# Substitutions in a minibinder against an AraC-type domain

The target was an AraC-type arabinose-binding/dimerisation domain-containing protein from Chromobacterium.

Target sequence: MALILAGQAFDADAFDAPVIGIAADMGVHDSGRHCHQRHQLLFAAAGCITIELADTLCLLPPSRAAWIPAGTAHRALMRGVVAYRSLYFAPELPFPAPPLQVLEVNPLLREVIERMAFWPWMSRPSGSGACWRYSRGIAGG

Starting binder: MRYSKEEKRLKRQQMKLKRRFLRKLEKMERRGGPSESEIEELSKMMMEIIKANMKIQKRRRRRRRRRRR

Backbone model:
Amino acid sequence: MALILAGQAFDADAFDAPVIGIAADMGVHDSGRHCHQRHQLLFAAAGCITIELADTLCLLPPSRAAWIPAGTAHRALMRGVVAYRSLYFAPELPFPAPPLQVLEVNPLLREVIERMAFWPWMSRPSGSGACWRYSRGIAGG
Amino acid sequence: MRYSKEEKRLKRQQMKLKRRFLRKLEKMERRGGPSESEIEELSKMMMEIIKANMKIQKRRRRRRRRRRR
């Protein structure tokens, strides 16, 4: 289950694909401090995410994303409605992963994030060999 | 906004990567979905597009610092 509903758990490490895309409309939400084995690109297409990295708070308005390497502890806070987008990459990359950073998202990268967060073949829970996508309700706007 | 020659080159490279990425996506969609190896290829291409964005940002920071001198 994607991060659509309050109380629903999402475990990025339960998936067995090279990359996973998640798109959801989120309300008030606190992920809690956690980590996972997948690298994550975290982005808000609308609204603002506050991300806690160690003892630093970073604001992610729609112009910014956070690249969070595998195993990095973090916490995402959303105080209002957010068009949440995440891409989760398998930890085994054929090149060294970029370090933890906040980046400005140019229009080229934004288009890629949006296209892949909703792509049916990249958005599936683990244990389903036949289905690679979440429901159309996540893709609906 | 003024971009350095290097920033313009990096943006063109990123654009080429994005076009190739989208063409492959469309081909896979027409065929009814990707194979497992094709998903791995798309993941690598997405990483290259992300890395290109990071390089452009790094160059802009360097240029702003030099202008202040």
């Amino acid at each position: 289950m994607a991060l659509i509903l309050a109380g629903q758990a999402f475990d990025a490490d339960a998936f067995d694909a090279p990359v996973i895309g998640i798109a959801a409309d989120m309300g008030v939400h606190d992920s809690g401090r956690h980590c996972h084995q997948r690298h994550q690109l975290l982005f808000a297409a609308a609204g603002c995410i506050t991300i806690e990295l160690a003892d630093t708070l970073c604001l992610l308005p729609p112009s910014r994303a956070a690249w969070i390497p595998a195993g990095t502890a973090h916490r995402a806070l959303m105080r209002g409605v957010v068009a949440y987008r995440s891409l989760y990459f398998a930890p085994e990359l054929p090149f060294p992963a970029p370090p933890l950073q906040v980046l400005e998202v140019n229009p080229l990268l934004r288009e890629v994030i949006e296209r892949m967060a909703f792509w049916p073949w990249m958005s599936r829970p683990s244990g389903s060999g036949a289905c690679w996508r979440y429901s159309r309700g996540i893709a609906g706007g | 906004m003024r971009y350095s020659k290097e920033e313009k080159r990096l943006k063109r490279q990123q654009m080429k990567l994005k076009r190739r990425f989208l063409r492959k996506l469309e081909k896979m969609e027409r065929r009814g979905g990707p194979s497992e190896s094709e998903i791995e290829e798309l993941s690598k291409m997405m990483m290259e597009i992300i890395k290109a964005n990071m390089k452009i940002q790094k160059r802009r920071r360097r240029r702003r610092r030099r202008r202040r001198r």

All structures and outcomes here were computed rather than measured, so every statement about binding is a prediction.

## Design 1: Met47 to Ile, Ile49 to Tyr, Gln57 to Leu

These substitutions scored far below the starting sequence, which remained the parent. In the binder's second helix, Met47 had rested against target Trp67, Phe89, Phe95 and Pro98, and Ile49 against target Leu109 and Val112. Gln57 had hydrogen-bonded to the backbone of target Glu104, which a leucine side chain cannot do. The variant could not be placed reliably, leaving the responsible substitution unknown.

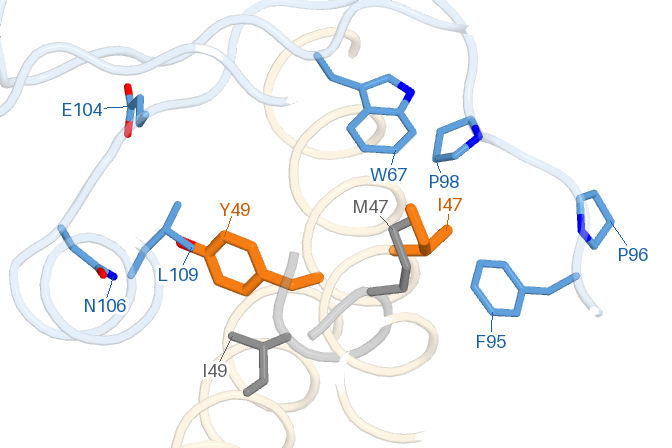
Met47 to Ile and Ile49 to Tyr near target Trp67, Phe95 and Leu109, with old side chains gray, new ones orange and target residues blue. Throughout, dashed lines are the polar contacts of just the one model drawn; only those that persist from model to model count as bonds in the text.

## Design 2: Lys11 to His, Lys18 to Trp, Ile50 to Gln

The prediction put this design far behind the parent sequence. In the binder's first helix, position 11 stayed peripheral, while Trp18 gave up lysine's salt bridge to target Glu111. Gln50 left target Leu41 and Phe89 for Trp67 and Gln101 as the binder shifted. A polar amide may suit that hydrophobic patch poorly, although its effect was not isolated.

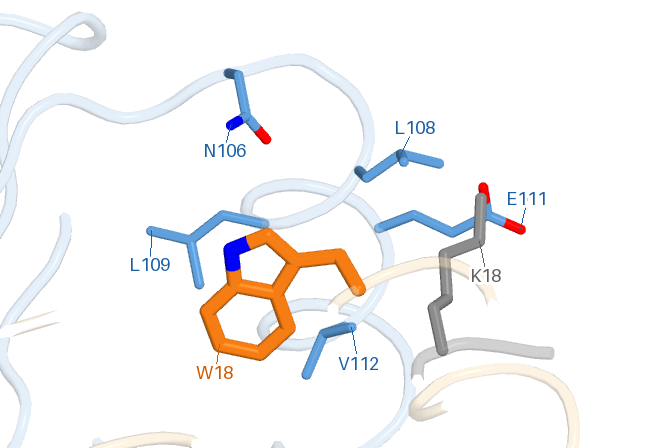
Lys18 to Trp beside target Leu108, Leu109, Glu111 and Val112.

## Design 3: Glu48 to Ile, Ile56 to Gln

This pair scored below the parent sequence. On the binder's second helix, position 48 had no lasting target contact in either form, and position 56 only grazed target Asn106. A few contacts changed elsewhere, but they do not clearly explain the decline.

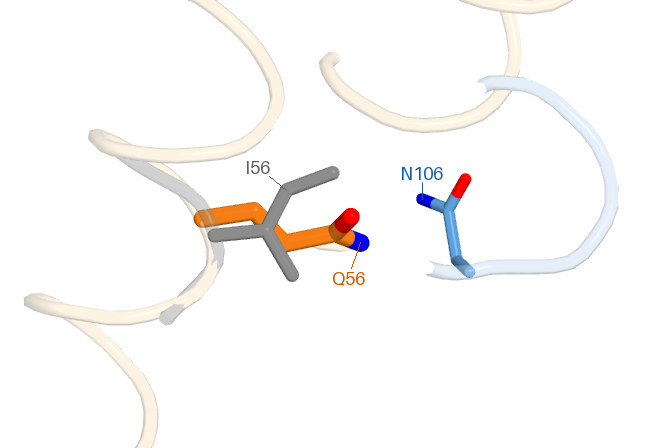
Ile56 to Gln beside target Asn106.

## Design 4: Glu40 to Arg, Lys51 to Asp

The design came out about level with the parent sequence and was not kept. Binder Arg40 preserved the contact with target Pro18 and added Leu93, whereas the short Asp51 lost lysine's packing against target Phe95. These second-helix changes may have offset each other, or each may have mattered little.

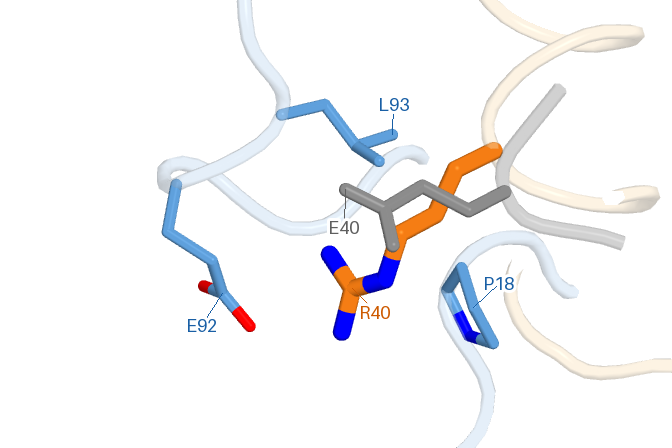
Glu40 to Arg near target Pro18, Glu92 and Leu93.

## Design 5: Lys18 to Asn, Glu40 to Asp, Met54 to Gly

Predicted binding was essentially unchanged, so the parent sequence stayed. Binder Asn18 traded the salt bridge with target Glu111 for a hydrogen bond to Asn106, and Asp40 let go of target Pro18. Gly54 lost methionine's packing on target Trp67, Pro98, Gln101 and Leu103, but its backbone hydrogen-bonded to Gln101. The binder shifted, and fresh packing elsewhere may have compensated.

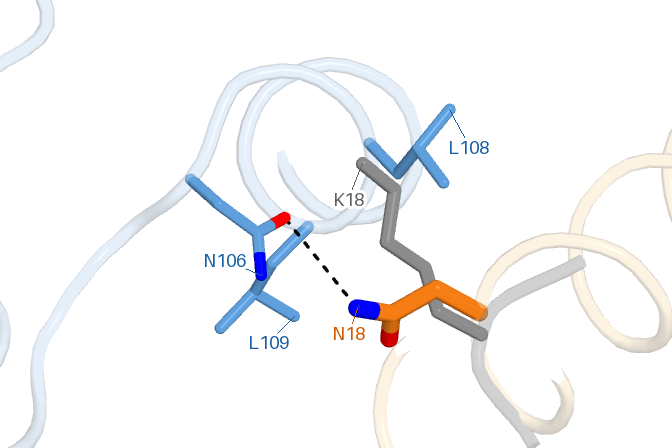
Lys18 to Asn near target Asn106, Leu108 and Leu109, with the old binder overlaid on the new pose.

## Design 6: Phe21 to Trp, Glu29 to Val, Ser43 to Asp, Lys44 to Arg

This combination fell far behind in the prediction, with no trustworthy bound arrangement. Binder Phe21 had packed against target Val112 and Met116, while Lys44 had lacked a steady partner. Valine could not reproduce Glu29's salt bridge to target Arg115, and Asp43 would put a charge where serine had met target Pro18 and Val19. Either might have contributed, as might tryptophan's bulk.

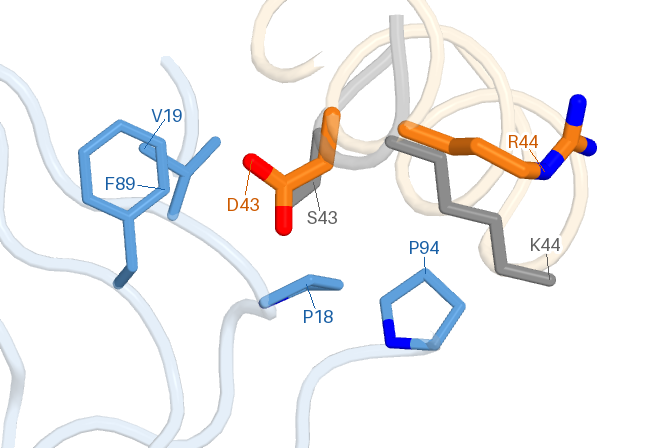
Ser43 to Asp and Lys44 to Arg near target Pro18, Val19, Phe89 and Pro94.

## Design 7: Gln14 to Trp, Lys44 to Trp, Ile50 to Leu, Gln57 to Tyr

These substitutions also scored far below the parent sequence. Binder Gln14 had hydrogen-bonded to target Asn106, and Gln57 to the backbone of target Glu104. Large aromatic rings may fit those sites badly, and Leu50 altered the shape offered to target Leu41 and Phe89. The modeled complex was too uncertain to reveal new contacts.

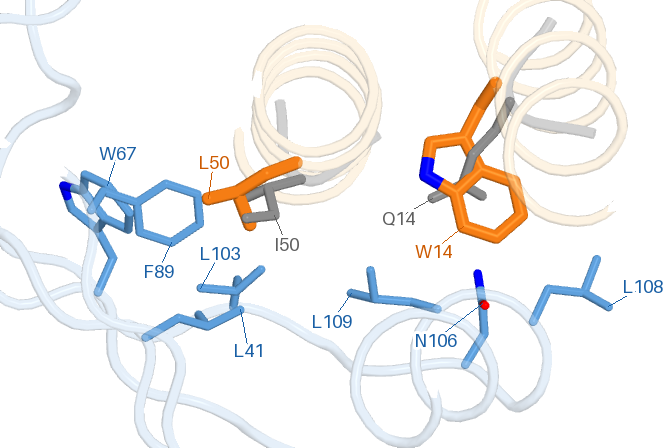
Ile50 to Leu and Gln14 to Trp near target Leu41, Phe89, Asn106 and Leu108.

## Design 8: Met15 to Leu, Leu25 to Phe, Ser43 to Leu

The design came out behind in the prediction. In the binder's first helix, Leu15 still met target Leu108, and Phe25 still met target Arg115, Met116 and Trp119. Leu43 reached target Phe89, but binder Met47 lost that ring and Ile50 lost target Leu41. The larger residue at 43 may have displaced its neighbors.

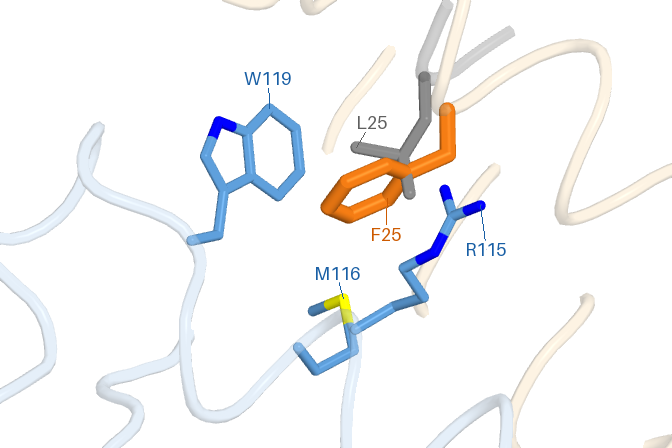
Leu25 to Phe against target Arg115, Met116 and Trp119.

## Design 9: Gly33 to Ser, Ser43 to Ala

This pair scored above the parent sequence and replaced it. Ser33, in the binder's strand, had no steady contact where glycine had brushed target Trp121. Ala43 kept target Val19 and exchanged Pro18 for Phe89 and Leu93. A small nonpolar side chain plausibly suits this hydrophobic spot better than charged aspartate or bulky leucine, though none was tested alone.

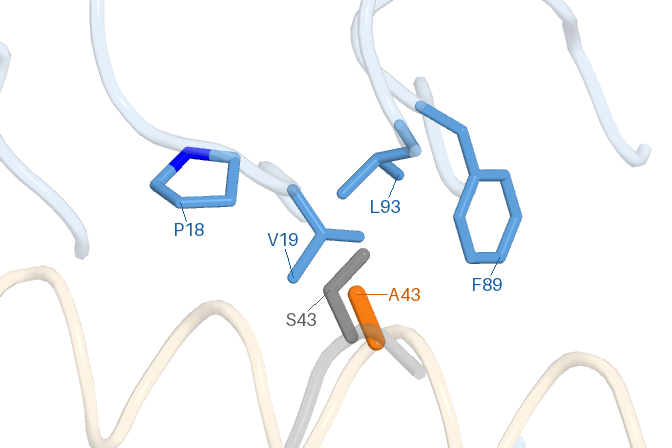
Ser43 to Ala among target Pro18, Val19, Phe89 and Leu93.

## Design 10: Ile39 to Val, Glu40 to Trp, Lys51 to Thr, Met54 to Tyr

The result was a score below the new parent sequence. Binder Val39 and Trp40 broadened their contacts around target Pro18. Farther along the second helix, Thr51 lost a hydrogen bond to the backbone of target Pro96, and Tyr54 left the patch around target Trp67 for Pro99. The losses may have outweighed the added packing.

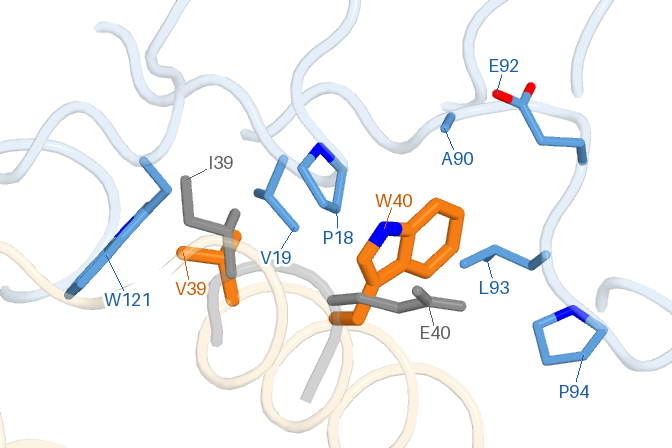
Glu40 to Trp and Ile39 to Val near target Pro18, Val19, Leu93 and Trp121.

## Design 11: Lys18 to Glu, Ile50 to Val

This design roughly tied with the parent sequence, which was retained. Binder Glu18 lost the salt bridge to target Glu111 but hydrogen-bonded to Asn106, as Asn18 had, suggesting that the bridge was replaceable. The smaller Val50 moved from target Leu41 and Phe89 to Trp67, Pro98 and Leu103, staying in hydrophobic company.

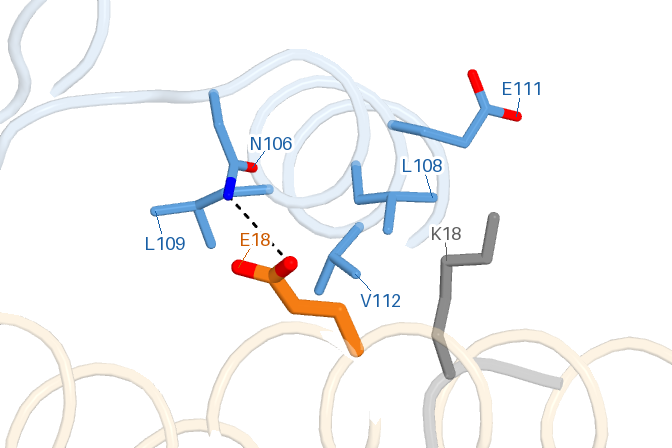
Lys18 to Glu beside target Asn106, Leu108 and Glu111.

## Design 12: Glu29 to Met, Lys44 to Tyr

Together these came out behind the parent sequence. Met29, in the binder's first helix, still lay against target Trp119 but had no charge to pair with Arg115. Tyr44 only skimmed target Pro94 and Phe95, whereas lysine had packed against Pro94. Either the missing salt bridge or the looser packing could explain the result.

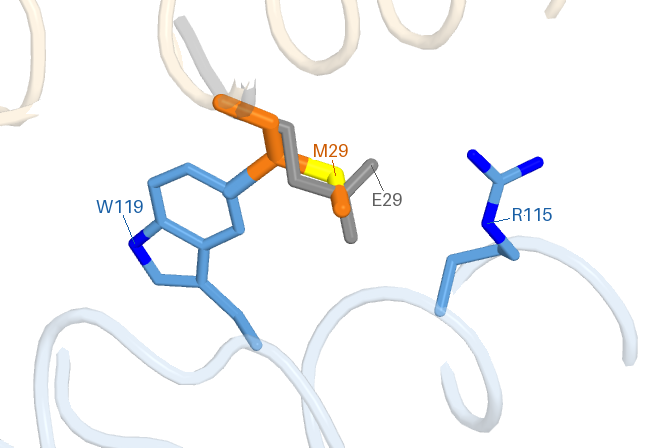
Glu29 to Met beside target Arg115 and Trp119.

## Design 13: Arg9 to Ala, Pro34 to Ala, Leu42 to Val

The design came out ahead in the prediction and became the parent sequence. Binder position 9 stayed off the interface, and Val42 only brushed target Met116. In the strand, Pro34 had rested on target Trp119 and Trp121, whereas Ala34 made a backbone-to-backbone hydrogen bond with target Trp132. Replacing proline frees the backbone and restores its amide hydrogen, a plausible but unisolated source of the gain.

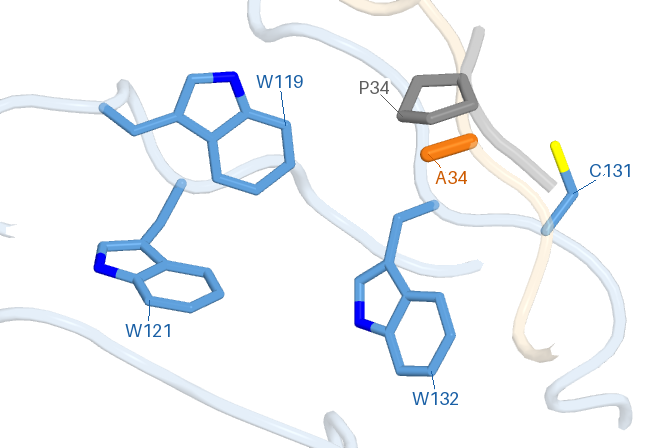
Pro34 to Ala near target Trp119, Trp121 and Trp132.

## Design 14: Leu22 to Glu, Glu26 to Asp, Glu36 to Leu

The prediction hardly moved, and the parent sequence stood. Binder Glu22 lost leucine's packing on target Arg115 and sat near the like-charged Glu111, while Asp26 gained a salt bridge to target Arg115. Leu36 lost a salt bridge to target Arg124 but gained a backbone hydrogen bond with Ala130. Gains and losses may have balanced.

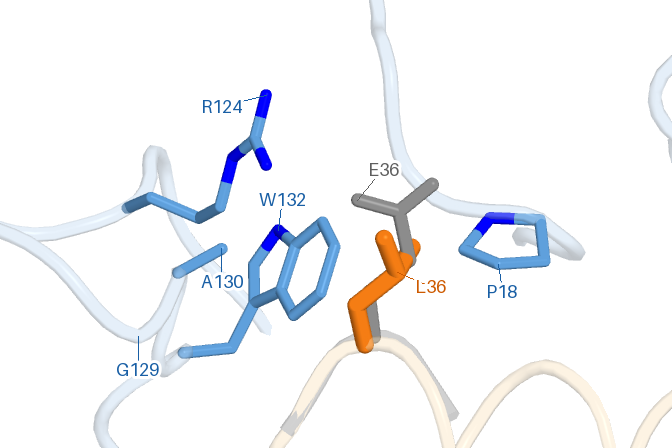
Glu36 to Leu near target Pro18, Arg124, Ala130 and Trp132.

## Design 15: Met15 to Ile, Lys18 to Ile, Glu36 to Phe, Ile50 to Val

This set scored far below the parent sequence. Binder Ile18 and Phe36 lost the salt bridges to target Glu111 and Arg124, respectively, without the replacement hydrogen bonds seen earlier. Ile15 made only glancing contact with target Leu108, as did Val50 with target Leu41 and Leu103. Since design 11 had tolerated Val50, accumulated losses seem a likelier cause than valine alone.

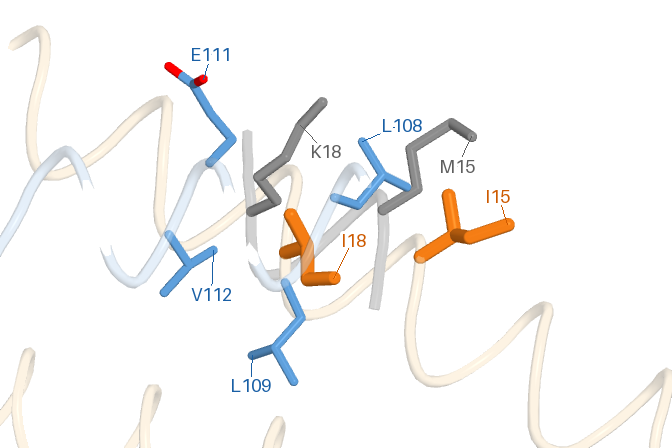
Lys18 to Ile and Met15 to Ile beside target Leu108, Glu111 and Val112.

## Design 16: Glu40 to Arg, Met46 to Ile, Met47 to Leu, Asn53 to Gln

These substitutions scored above the parent sequence and were carried forward. Binder Arg40 formed a salt bridge with target Glu92, absent in design 4. Ile46 kept target Phe89 and Met116 while trading Val19 and Leu87 for Val112. Leu47 kept target Trp67 and Phe89 while trading Phe95 and Pro98 for Leu93 and Pro94. Gln53 retained hydrogen bonds to target Asn106 and the Glu104 backbone. The new charge pair and less flexible hydrophobic side chains may both have helped.

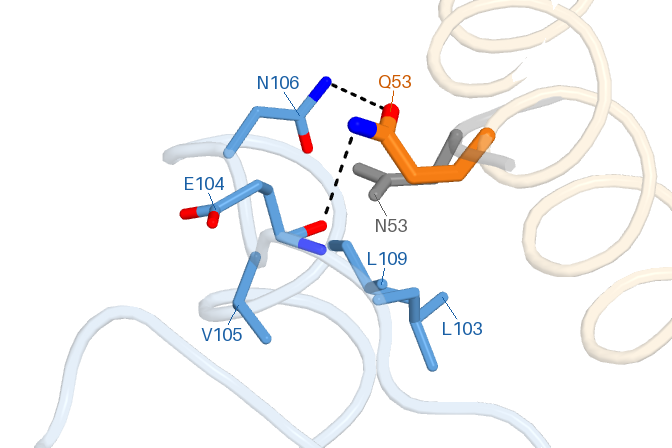
Asn53 to Gln beside target Leu103, Glu104 and Asn106.

## Design 17: Ala9 to Met, Glu36 to Arg, Arg40 to Lys, Gln57 to Val

The design scored about even with the parent sequence and was not adopted. Binder Met9 remained off the interface, and Arg36 replaced the salt bridge to target Arg124 with one to Asp16. Lys40 lost the bridge to target Glu92, and Val57 lost hydrogen bonds to the target backbone at Val102 and Glu104. New contacts from binder Arg36 and Gln53 may have made up the difference.

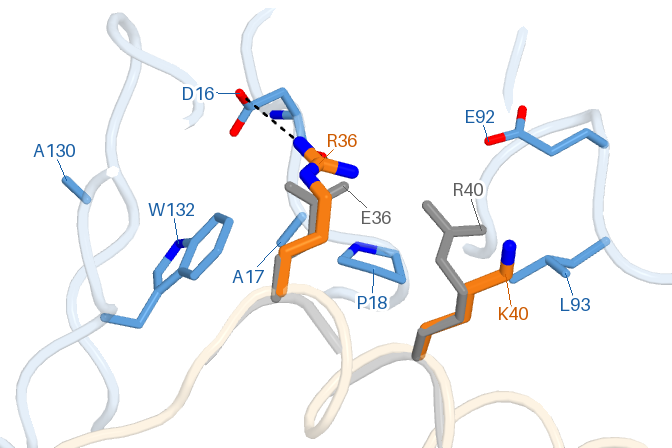
Glu36 to Arg and Arg40 to Lys near target Asp16, Pro18, Glu92 and Trp132.

## The resulting binder and what the predictions favor

Design 16, which inherited the substitutions of designs 9 and 13, was the best overall. It came out far ahead of the starting sequence in the prediction, with a confidently modeled interface.

Final binder: MRYSKEEKALKRQQMKLKRRFLRKLEKMERRGSASESEIREVAKMILEIIKAQMKIQKRRRRRRRRRRR

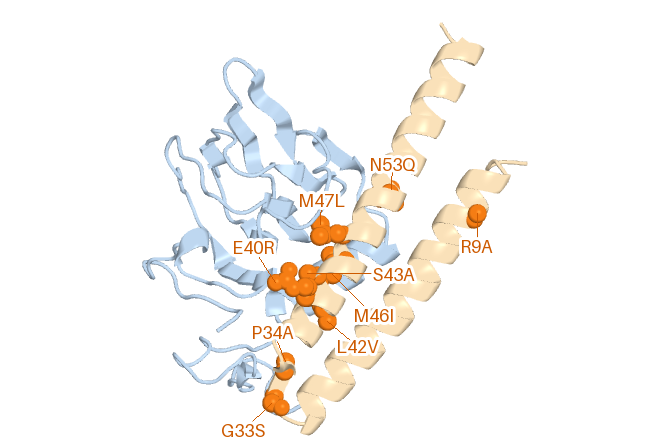
The whole final complex, with the target pale blue, the binder pale orange and side chains that differ from the start as orange spheres.

The predictions favor a hydrophobic face spanning both binder helices. Phe21 and Leu25 covered the target surface from Val112 to Trp119, while branched aliphatic Ile46, Leu47 and Ile50 gathered around target Phe89, the latter two also reaching Trp67. Binder position 43 fared best as a small, nonpolar alanine beside target Val19.

Around that face, they favor matched polar groups: acidic Glu29 facing target Arg115, basic Arg40 facing target Glu92, and an amide at 53 for target Asn106 and the Glu104 backbone. They also favor a binder backbone at 34 that can pair with target Trp132. Binder positions 18 and 36 tolerated charge reversal when another polar partner was available.

Because substitutions always came in groups, the cautions are inferences. The predictions argue against bulk or charge at binder position 43, a polar residue at 50, aromatic rings at 49, 54 or 57, and hydrophobic replacements that remove salt bridges without supplying another polar contact.